Scientist: How does a helical minibinder grip a surface where greasy side chains lie among charged and polar groups? That is the problem at this site on a PAS domain-containing protein from Alphaproteobacteria.

The target sequence is MIVTNRHTGADFRLPHADQVQVDTFPAESPVVALYRYWQSIVPEPGALPGRQHLDPLDIDTAAMPWMFFMDVLREADGTYDYLYRVVGTGNVALVGKDATGKRANDAFGRVHSAFVLGTFDQTVESAVPTFWIGGAPHERFGDIILHRALFPMAGDGRTVDMLLCIAVPWPVP

The starting binder is SKLLEKIEKMIKKDVSKLYKKWKKLVKDGKMTRDELKKEVRKAKDALLKKAYALTDDPKIKEGIKFIVTELLMLIYFAI

Computed backbone of the complex, before any changes:
């Protein structure tokens, strides 16, 4: 997968990303910390947390730079798109642009958007967290292993309307 | 660092008070989201000035900038 910096034209390539379980991550990974937070705001068994359940003061600050939020856009043709609402400054540095206010297709090149959108689609459809590990060369960070997780959120507790996401290089720079 | 952790705790305490205040004002219709955005910008500048005064270490200052920026961005989104 290739993520293109639209300001510099540089490509950030993810040679592959594997879906994993959360226990694959080191205990000190910001992914694990954010997962524990997401679990802590589940309002009742079987329900998804919504935006109204977030308290940013309870989020581990180690996760904050690498987090991003997306609204789920359900298109008339039955497909999904995603609107970036908040993008952490670490993620901006990793990707090379601040995608806030942009749609996921517009934020990435056509070729690599299919994989990224697929991981978002899977998380929306399954309504359970998904976890991903992949390696990539990066012009600033060198060869990295990227810890990713996507957490479904729903204002009504059922219909996923937002994704809480994290993508963090490991070890954390 | 122990100093950055202490400063982070101070920042979180100050931001907690602002969050409660702003959340109530917006919920009660006493502040618009445009006005909130301006208040968040003012608070960012004030928090950075206060916290930067506690250290000369450029690595700690970068950590402070990080914490204040990320936390206030999330607070604005959560309200």
């Amino acid at each position: 997968m290739i993520v293109t910096n639209r300001h510099t034209g540089a490509d950030f390539r993810l040679p592959h990303a594997d879906q994993v379980q959360v226990d694959t991550f080191p205990a000190e990974s910001p992914v694990v910390a954010l997962y524990r937070y997401w679990q802590s705001i589940v309002p009742e068994p079987g329900a998804l947390p919504g935006r109204q359940h977030l308290d940013p003061l309870d989020i581990d600050t180690a996760a904050m730079p690498w987090m991003f939020f997306m609204d789920v856009l359900r298109e008339a043709d039955g497909t999904y798109d995603y609107l970036y609402r908040v993008v952490g400054t670490g993620n901006v540095a990793l990707v090379g642009k601040d995608a806030t206010g942009k749609r996921a297709n517009d934020a990435f090149g056509r070729v690599h958007s299919a994989f990224v959108l697929g991981t978002f689609d899977q998380t929306v459809e399954s309504a359970v967290p998904t976890f991903w590990i992949g390696g990539a060369p990066h012009e600033r960070f060198g060869d990295i292993i990227l810890h990713r997780a996507l957490f479904p959120m729903a204002g009504d507790g059922r219909t996923v309307d937002m994704l809480l996401c994290i993508a963090v290089p490991w070890p954390v720079p | 660092s122990k100093l950055l952790e202490k400063i982070e705790k101070m920042i979180k305490k100050d931001v907690s008070k602002l969050y409660k205040k702003w959340k109530k004002l917006v919920k009660d219709g006493k502040m618009t989201r445009d006005e909130l955005k301006k208040e968040v910008r003012k608070a960012k500048d004030a928090l950075l000035k206060k916290a930067y005064a506690l250290t000369d270490d450029p690595k700690i200052k970068e950590g402070i900038k990080f914490i204040v920026t990320e936390l206030l961005m999330l607070i604005y989104f959560a309200i």

Colleague: The structures and binding effects here are all predictions, and they may be mistaken. The binder meets the site with its first and third helices. Each mutant is compared with the working design, the best so far.

Scientist: What about E70A? The binder's E70, on helix 3, lies against target M64, P65 and T89, and hydrogen-bonds to T89's side chain and backbone.

Colleague: By the model, this mutant is far less likely to bind. No reliable pose emerges. Alanine can neither make those bonds nor fill the space, and either loss could matter.

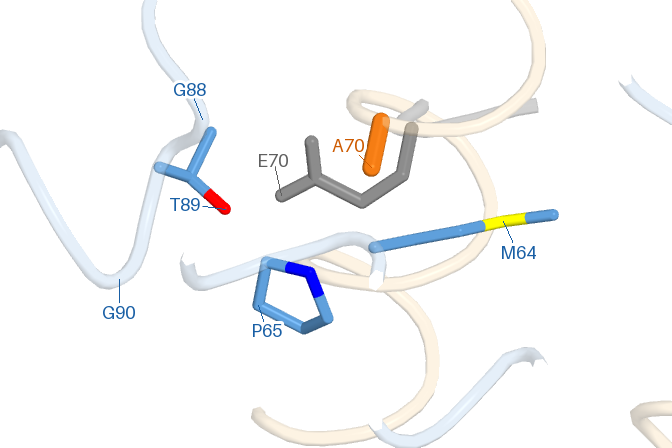
E70A beside target M64, P65 and T89, with the old side chain gray, the new one orange and target residues blue. Only one of the repeated predictions is pictured each time, with dashes for its possible hydrogen bonds; the text goes by what most predictions agree on, which may be fewer bonds.

Scientist: And M73K, where the methionine rests on target V86?

Colleague: That one is more likely to bind, by the model, and becomes the working design. Lysine still covers V86 and adds a hydrogen bond to the target's V87 backbone, while binder K12 gains one to target T61. A long chain with a polar tip seems to suit this strand.

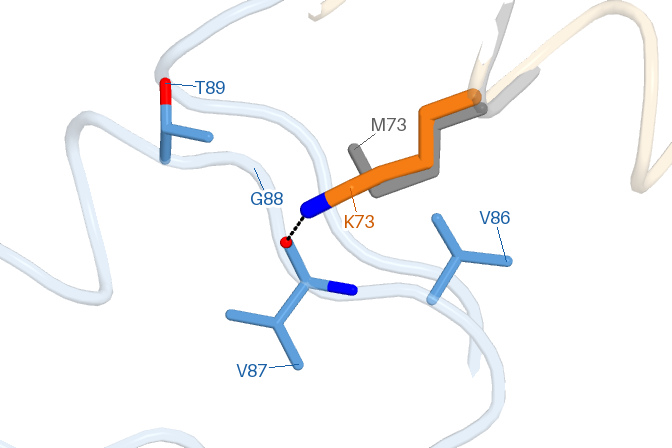
M73K with target V86, V87, G88 and T89.

Scientist: What does F77Y do? The binder's F77 sits among target R51, F69, R85, V86 and M162, with its backbone hydrogen-bonded to R51.

Colleague: The model makes binding much less likely. Tyrosine keeps all those contacts, so they don't explain the drop. Perhaps the pocket accommodates a hydroxyl poorly.

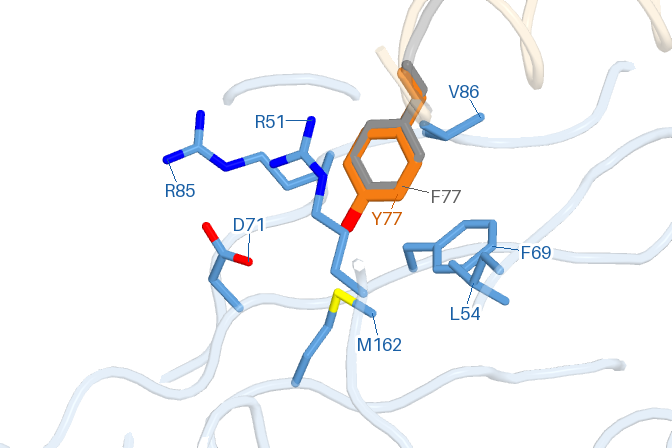
F77Y among target R51, F69, D71, R85, V86 and M162.

Scientist: Suppose F77I replaces the ring in that pocket.

Colleague: Binding is again far less likely in the model, which finds no dependable pose. Isoleucine is greasy too, but its branched shape probably cannot stand in for a flat ring.

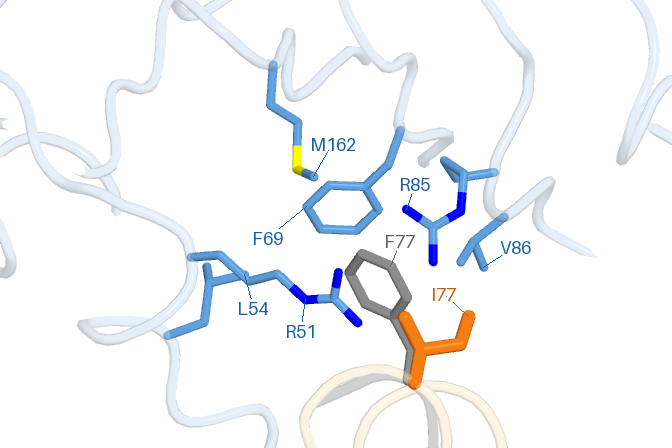
F77I, laid onto the earlier design's pose, with target R51, F69, R85, V86 and M162.

Scientist: And F77V, at the same spot?

Colleague: Also much less likely to bind, by the model. Valine reaches only target F69 and V86, and the bond to R51 disappears. Binder R33 also comes near the similarly positive target R51 and R85. An underfilled pocket is a plausible cause.

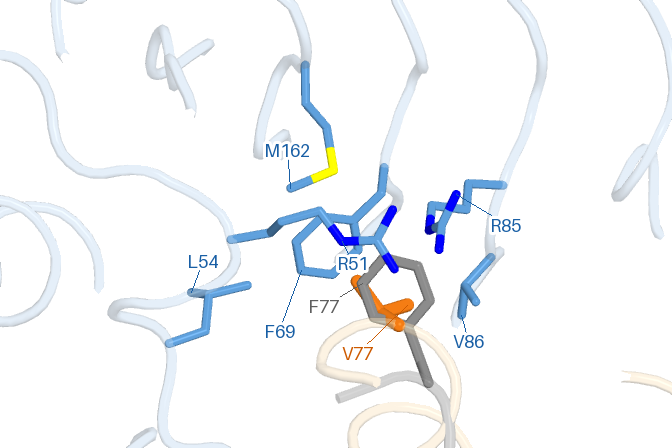
F77V with target R51, F69, R85, V86 and M162.

Scientist: How about S16R on helix 1? The serine only grazes target L57.

Colleague: The model rates this mutant more likely to bind, so it is carried forward. Arginine lies along L57 and forms salt bridges with target D55 and D58, and binder I75 now touches L57 too. Pairing with those acids probably drives the gain.

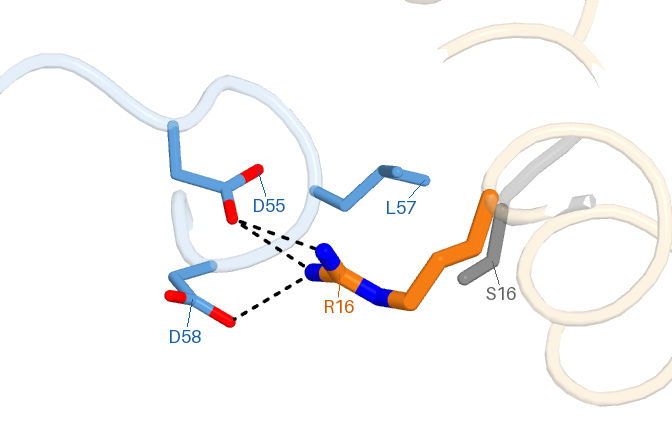
S16R with target D55, L57 and D58.

Scientist: What happens with L74G? The binder's leucine nestles against target P56, M64 and M67.

Colleague: Predicted binding becomes far less likely. Glycine hardly reaches P56 and M64, and several helix 1 contacts vanish. It presumably leaves a cavity, and may also loosen the helix.

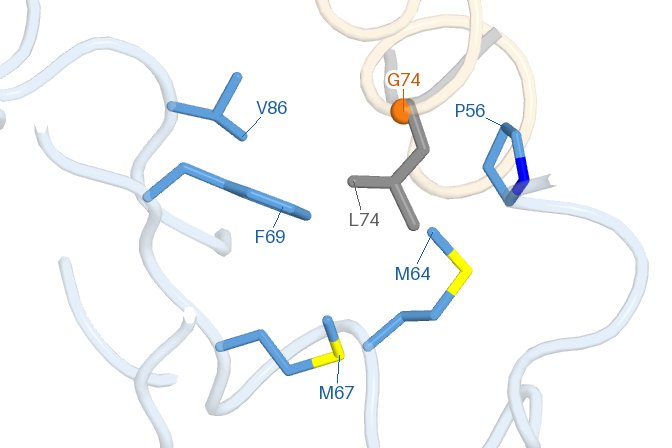
L74G with target P56, M64, M67, F69 and V86.

Scientist: With R16 in place, how does F77V fare? The ring still has the same pocket and bond to target R51.

Colleague: It remains far less likely to bind, by the model. Valine now touches target F69, R85, V86 and M162, but loses R51. Reaching most of the same neighbours apparently doesn't equal filling the space between them.

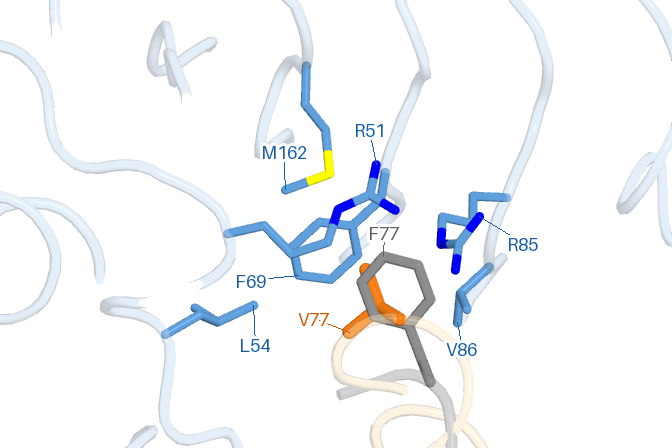
F77V in the R16 design, with target R51, F69, R85, V86 and M162.

Scientist: And F66V? This binder phenylalanine just brushes target T89.

Colleague: By the model it is more likely to bind, and it joins the working design. Valine makes only a glancing contact with target P65, so the contacts leave the gain unexplained.

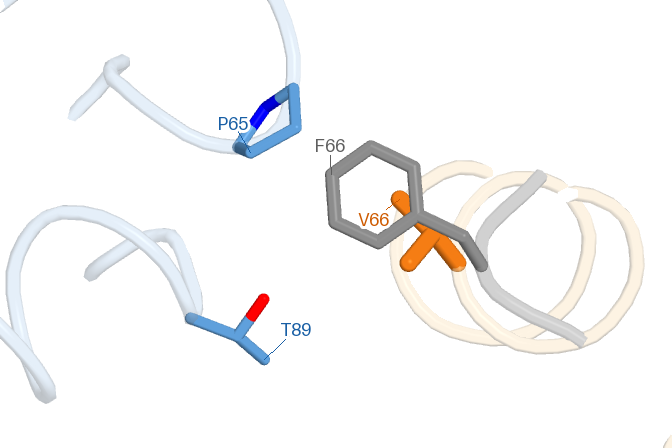
F66V with target P65 and T89.

Scientist: What about A78V, where the binder's alanine sits on target P56?

Colleague: The mutant is about as likely to bind as before, by the model, so alanine stays. Valine adds target L54, while binder I75 loses target L57. The two may cancel out.

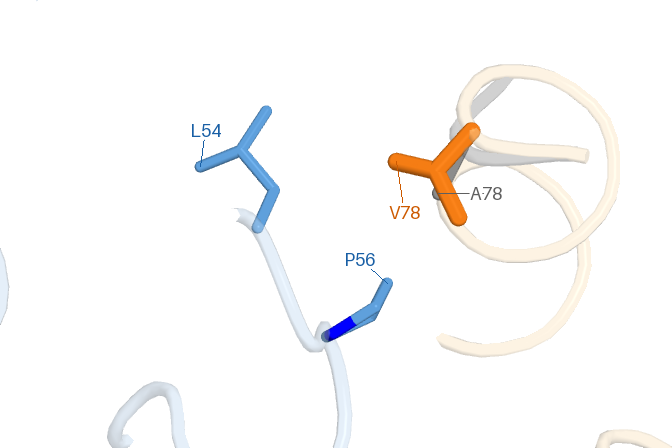
A78V with target L54 and P56.

Scientist: E70R reverses the charge of the glutamate that bonds to target T89. What follows?

Colleague: The model finds binding much less likely. Arginine keeps target M64 and P65 but loses T89, and binder L71 slips off target P56 and L57. A new salt bridge from binder K73 to target D98 doesn't compensate. The site seems to want a hydrogen-bond acceptor here.

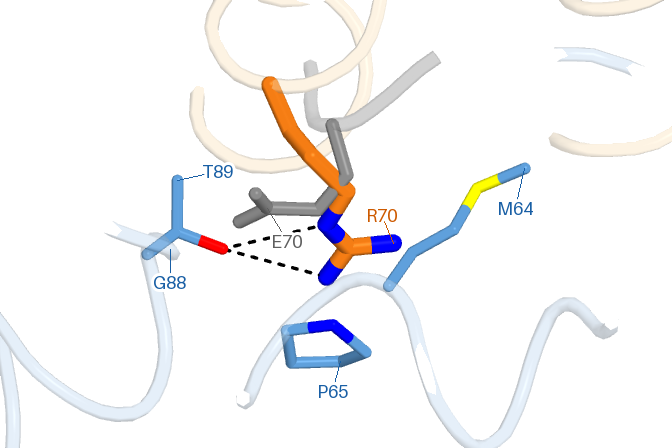
E70R with target M64, P65, G88 and T89.

Scientist: And R16Y, replacing the arginine that pairs with target D55 and D58 and lies on L57?

Colleague: Less likely to bind, by the model. Tyrosine keeps L57 but forms no salt bridges, which suggests that the charge matters beyond simple bulk.

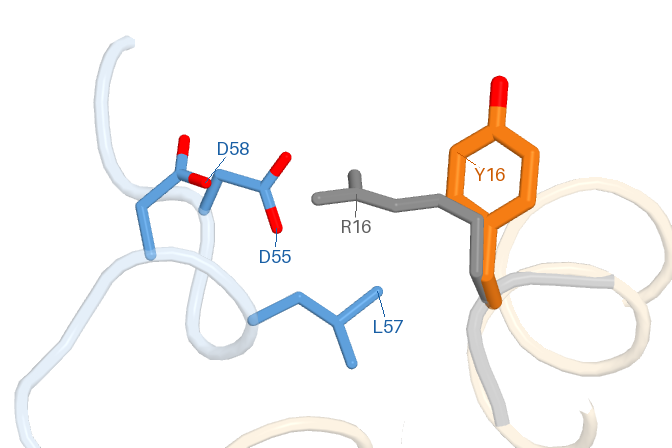
R16Y with target D55, L57 and D58.

Scientist: How does L71R do? The binder's leucine fits against target P56, L57 and M64.

Colleague: In the model, it is far less likely to bind. Arginine still touches L57 and M64, and hydrogen-bonds to target T61 and the backbones of P56 and I59. Those bonds probably cannot repay the cost of putting a charge in a greasy patch.

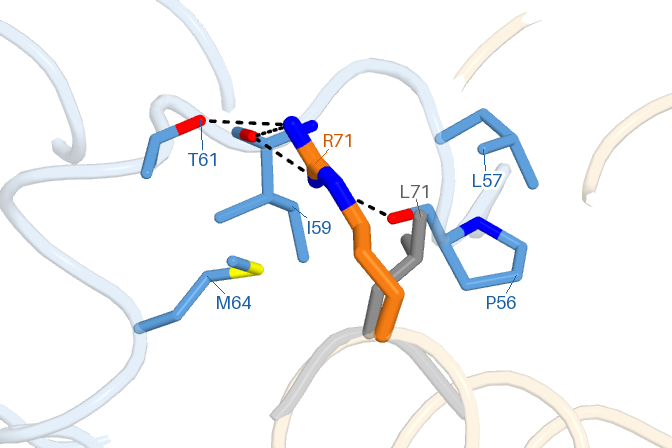
L71R with target P56, L57, I59, T61 and M64.

Scientist: What if E70F puts a ring where the glutamate meets target M64, P65 and T89?

Colleague: That makes binding far less likely, by the model. The ring lies against target M64, M67, V86, V87 and G88, with no bond to T89. Binder L74 loses M64 and M67, so the ring may also crowd its neighbour.

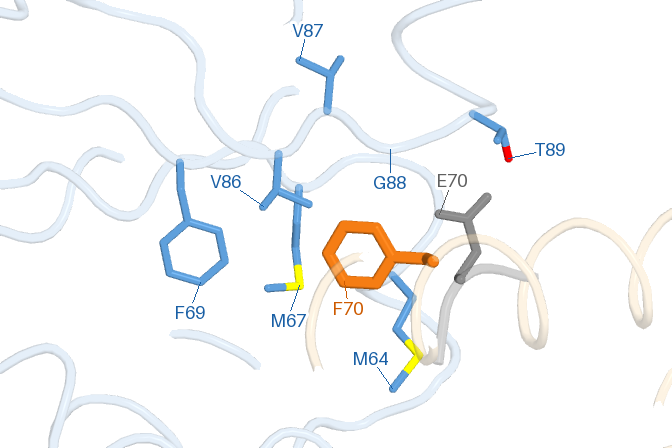
E70F with target M64, M67, V86, V87, G88 and T89.

Scientist: And E70T, in place of that same T89-bonded glutamate?

Colleague: It is less likely to bind, by the model, though the drop is smaller than for the other changes here. Threonine keeps target M64 and the bond to T89's backbone, but loses P65 and the side-chain bond. Holding on to part of the T89 bonding may soften the loss.

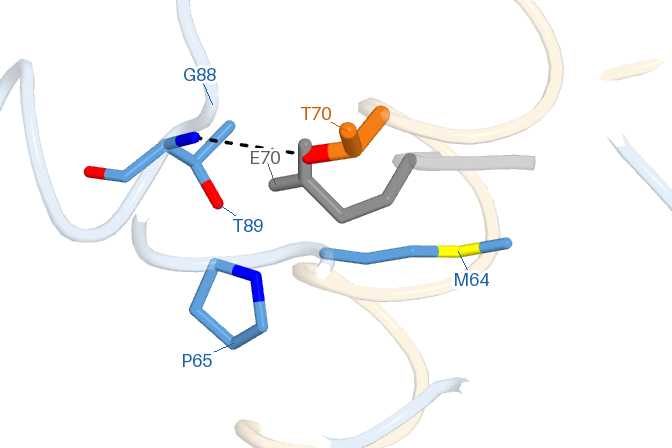
E70T with target M64, P65, G88 and T89.

Scientist: What about F77V now that V66 is present? The ring here touches target L54 as well as its earlier partners.

Colleague: Once more, the model makes it much less likely to bind. Valine retains only target F69, R85 and V86. Improvements elsewhere don't appear to make the ring dispensable.

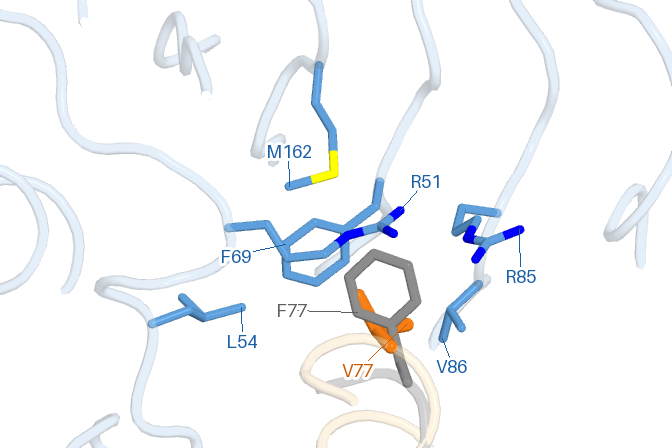
F77V in the V66 design, with target R51, L54, F69, R85, V86 and M162.

Scientist: Which design comes out best?

Colleague: The one carrying S16R/F66V/M73K. By the model it is far more likely to bind than the starting binder, and its interface is confidently predicted.

Its sequence is SKLLEKIEKMIKKDVRKLYKKWKKLVKDGKMTRDELKKEVRKAKDALLKKAYALTDDPKIKEGIKVIVTELLKLIYFAI

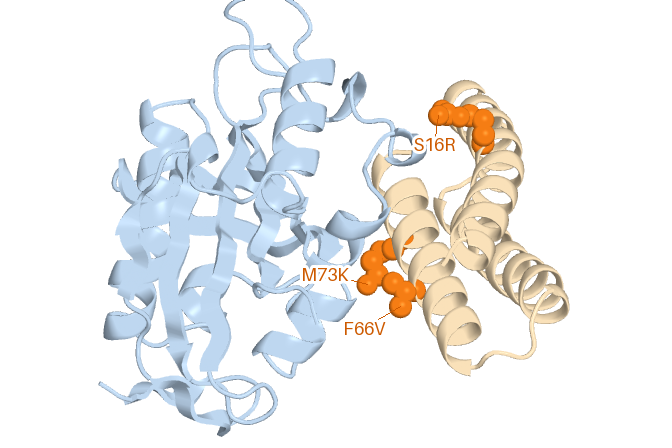
The final complex, with the target pale blue, the binder pale orange and the changed side chains as orange spheres.

Scientist: So what does this target want from a binder?

Colleague: The predictions favor a hydrophobic core on helix 3, with leucines at 71 and 74 over target P56 and M64, and phenylalanine at 77 in the pocket around target F69. Around that core, they favor glutamate at 70 bonding to target T89, lysine at 73 reaching the target's V87 backbone, and arginine at 16 pairing with target D55 and D58. Valine is preferred to phenylalanine at 66, and either alanine or valine suits 78. They argue against a charge at 71, a gap at 74, a hydroxyl or a smaller branched side chain at 77, and giving up the T89 bonds at 70.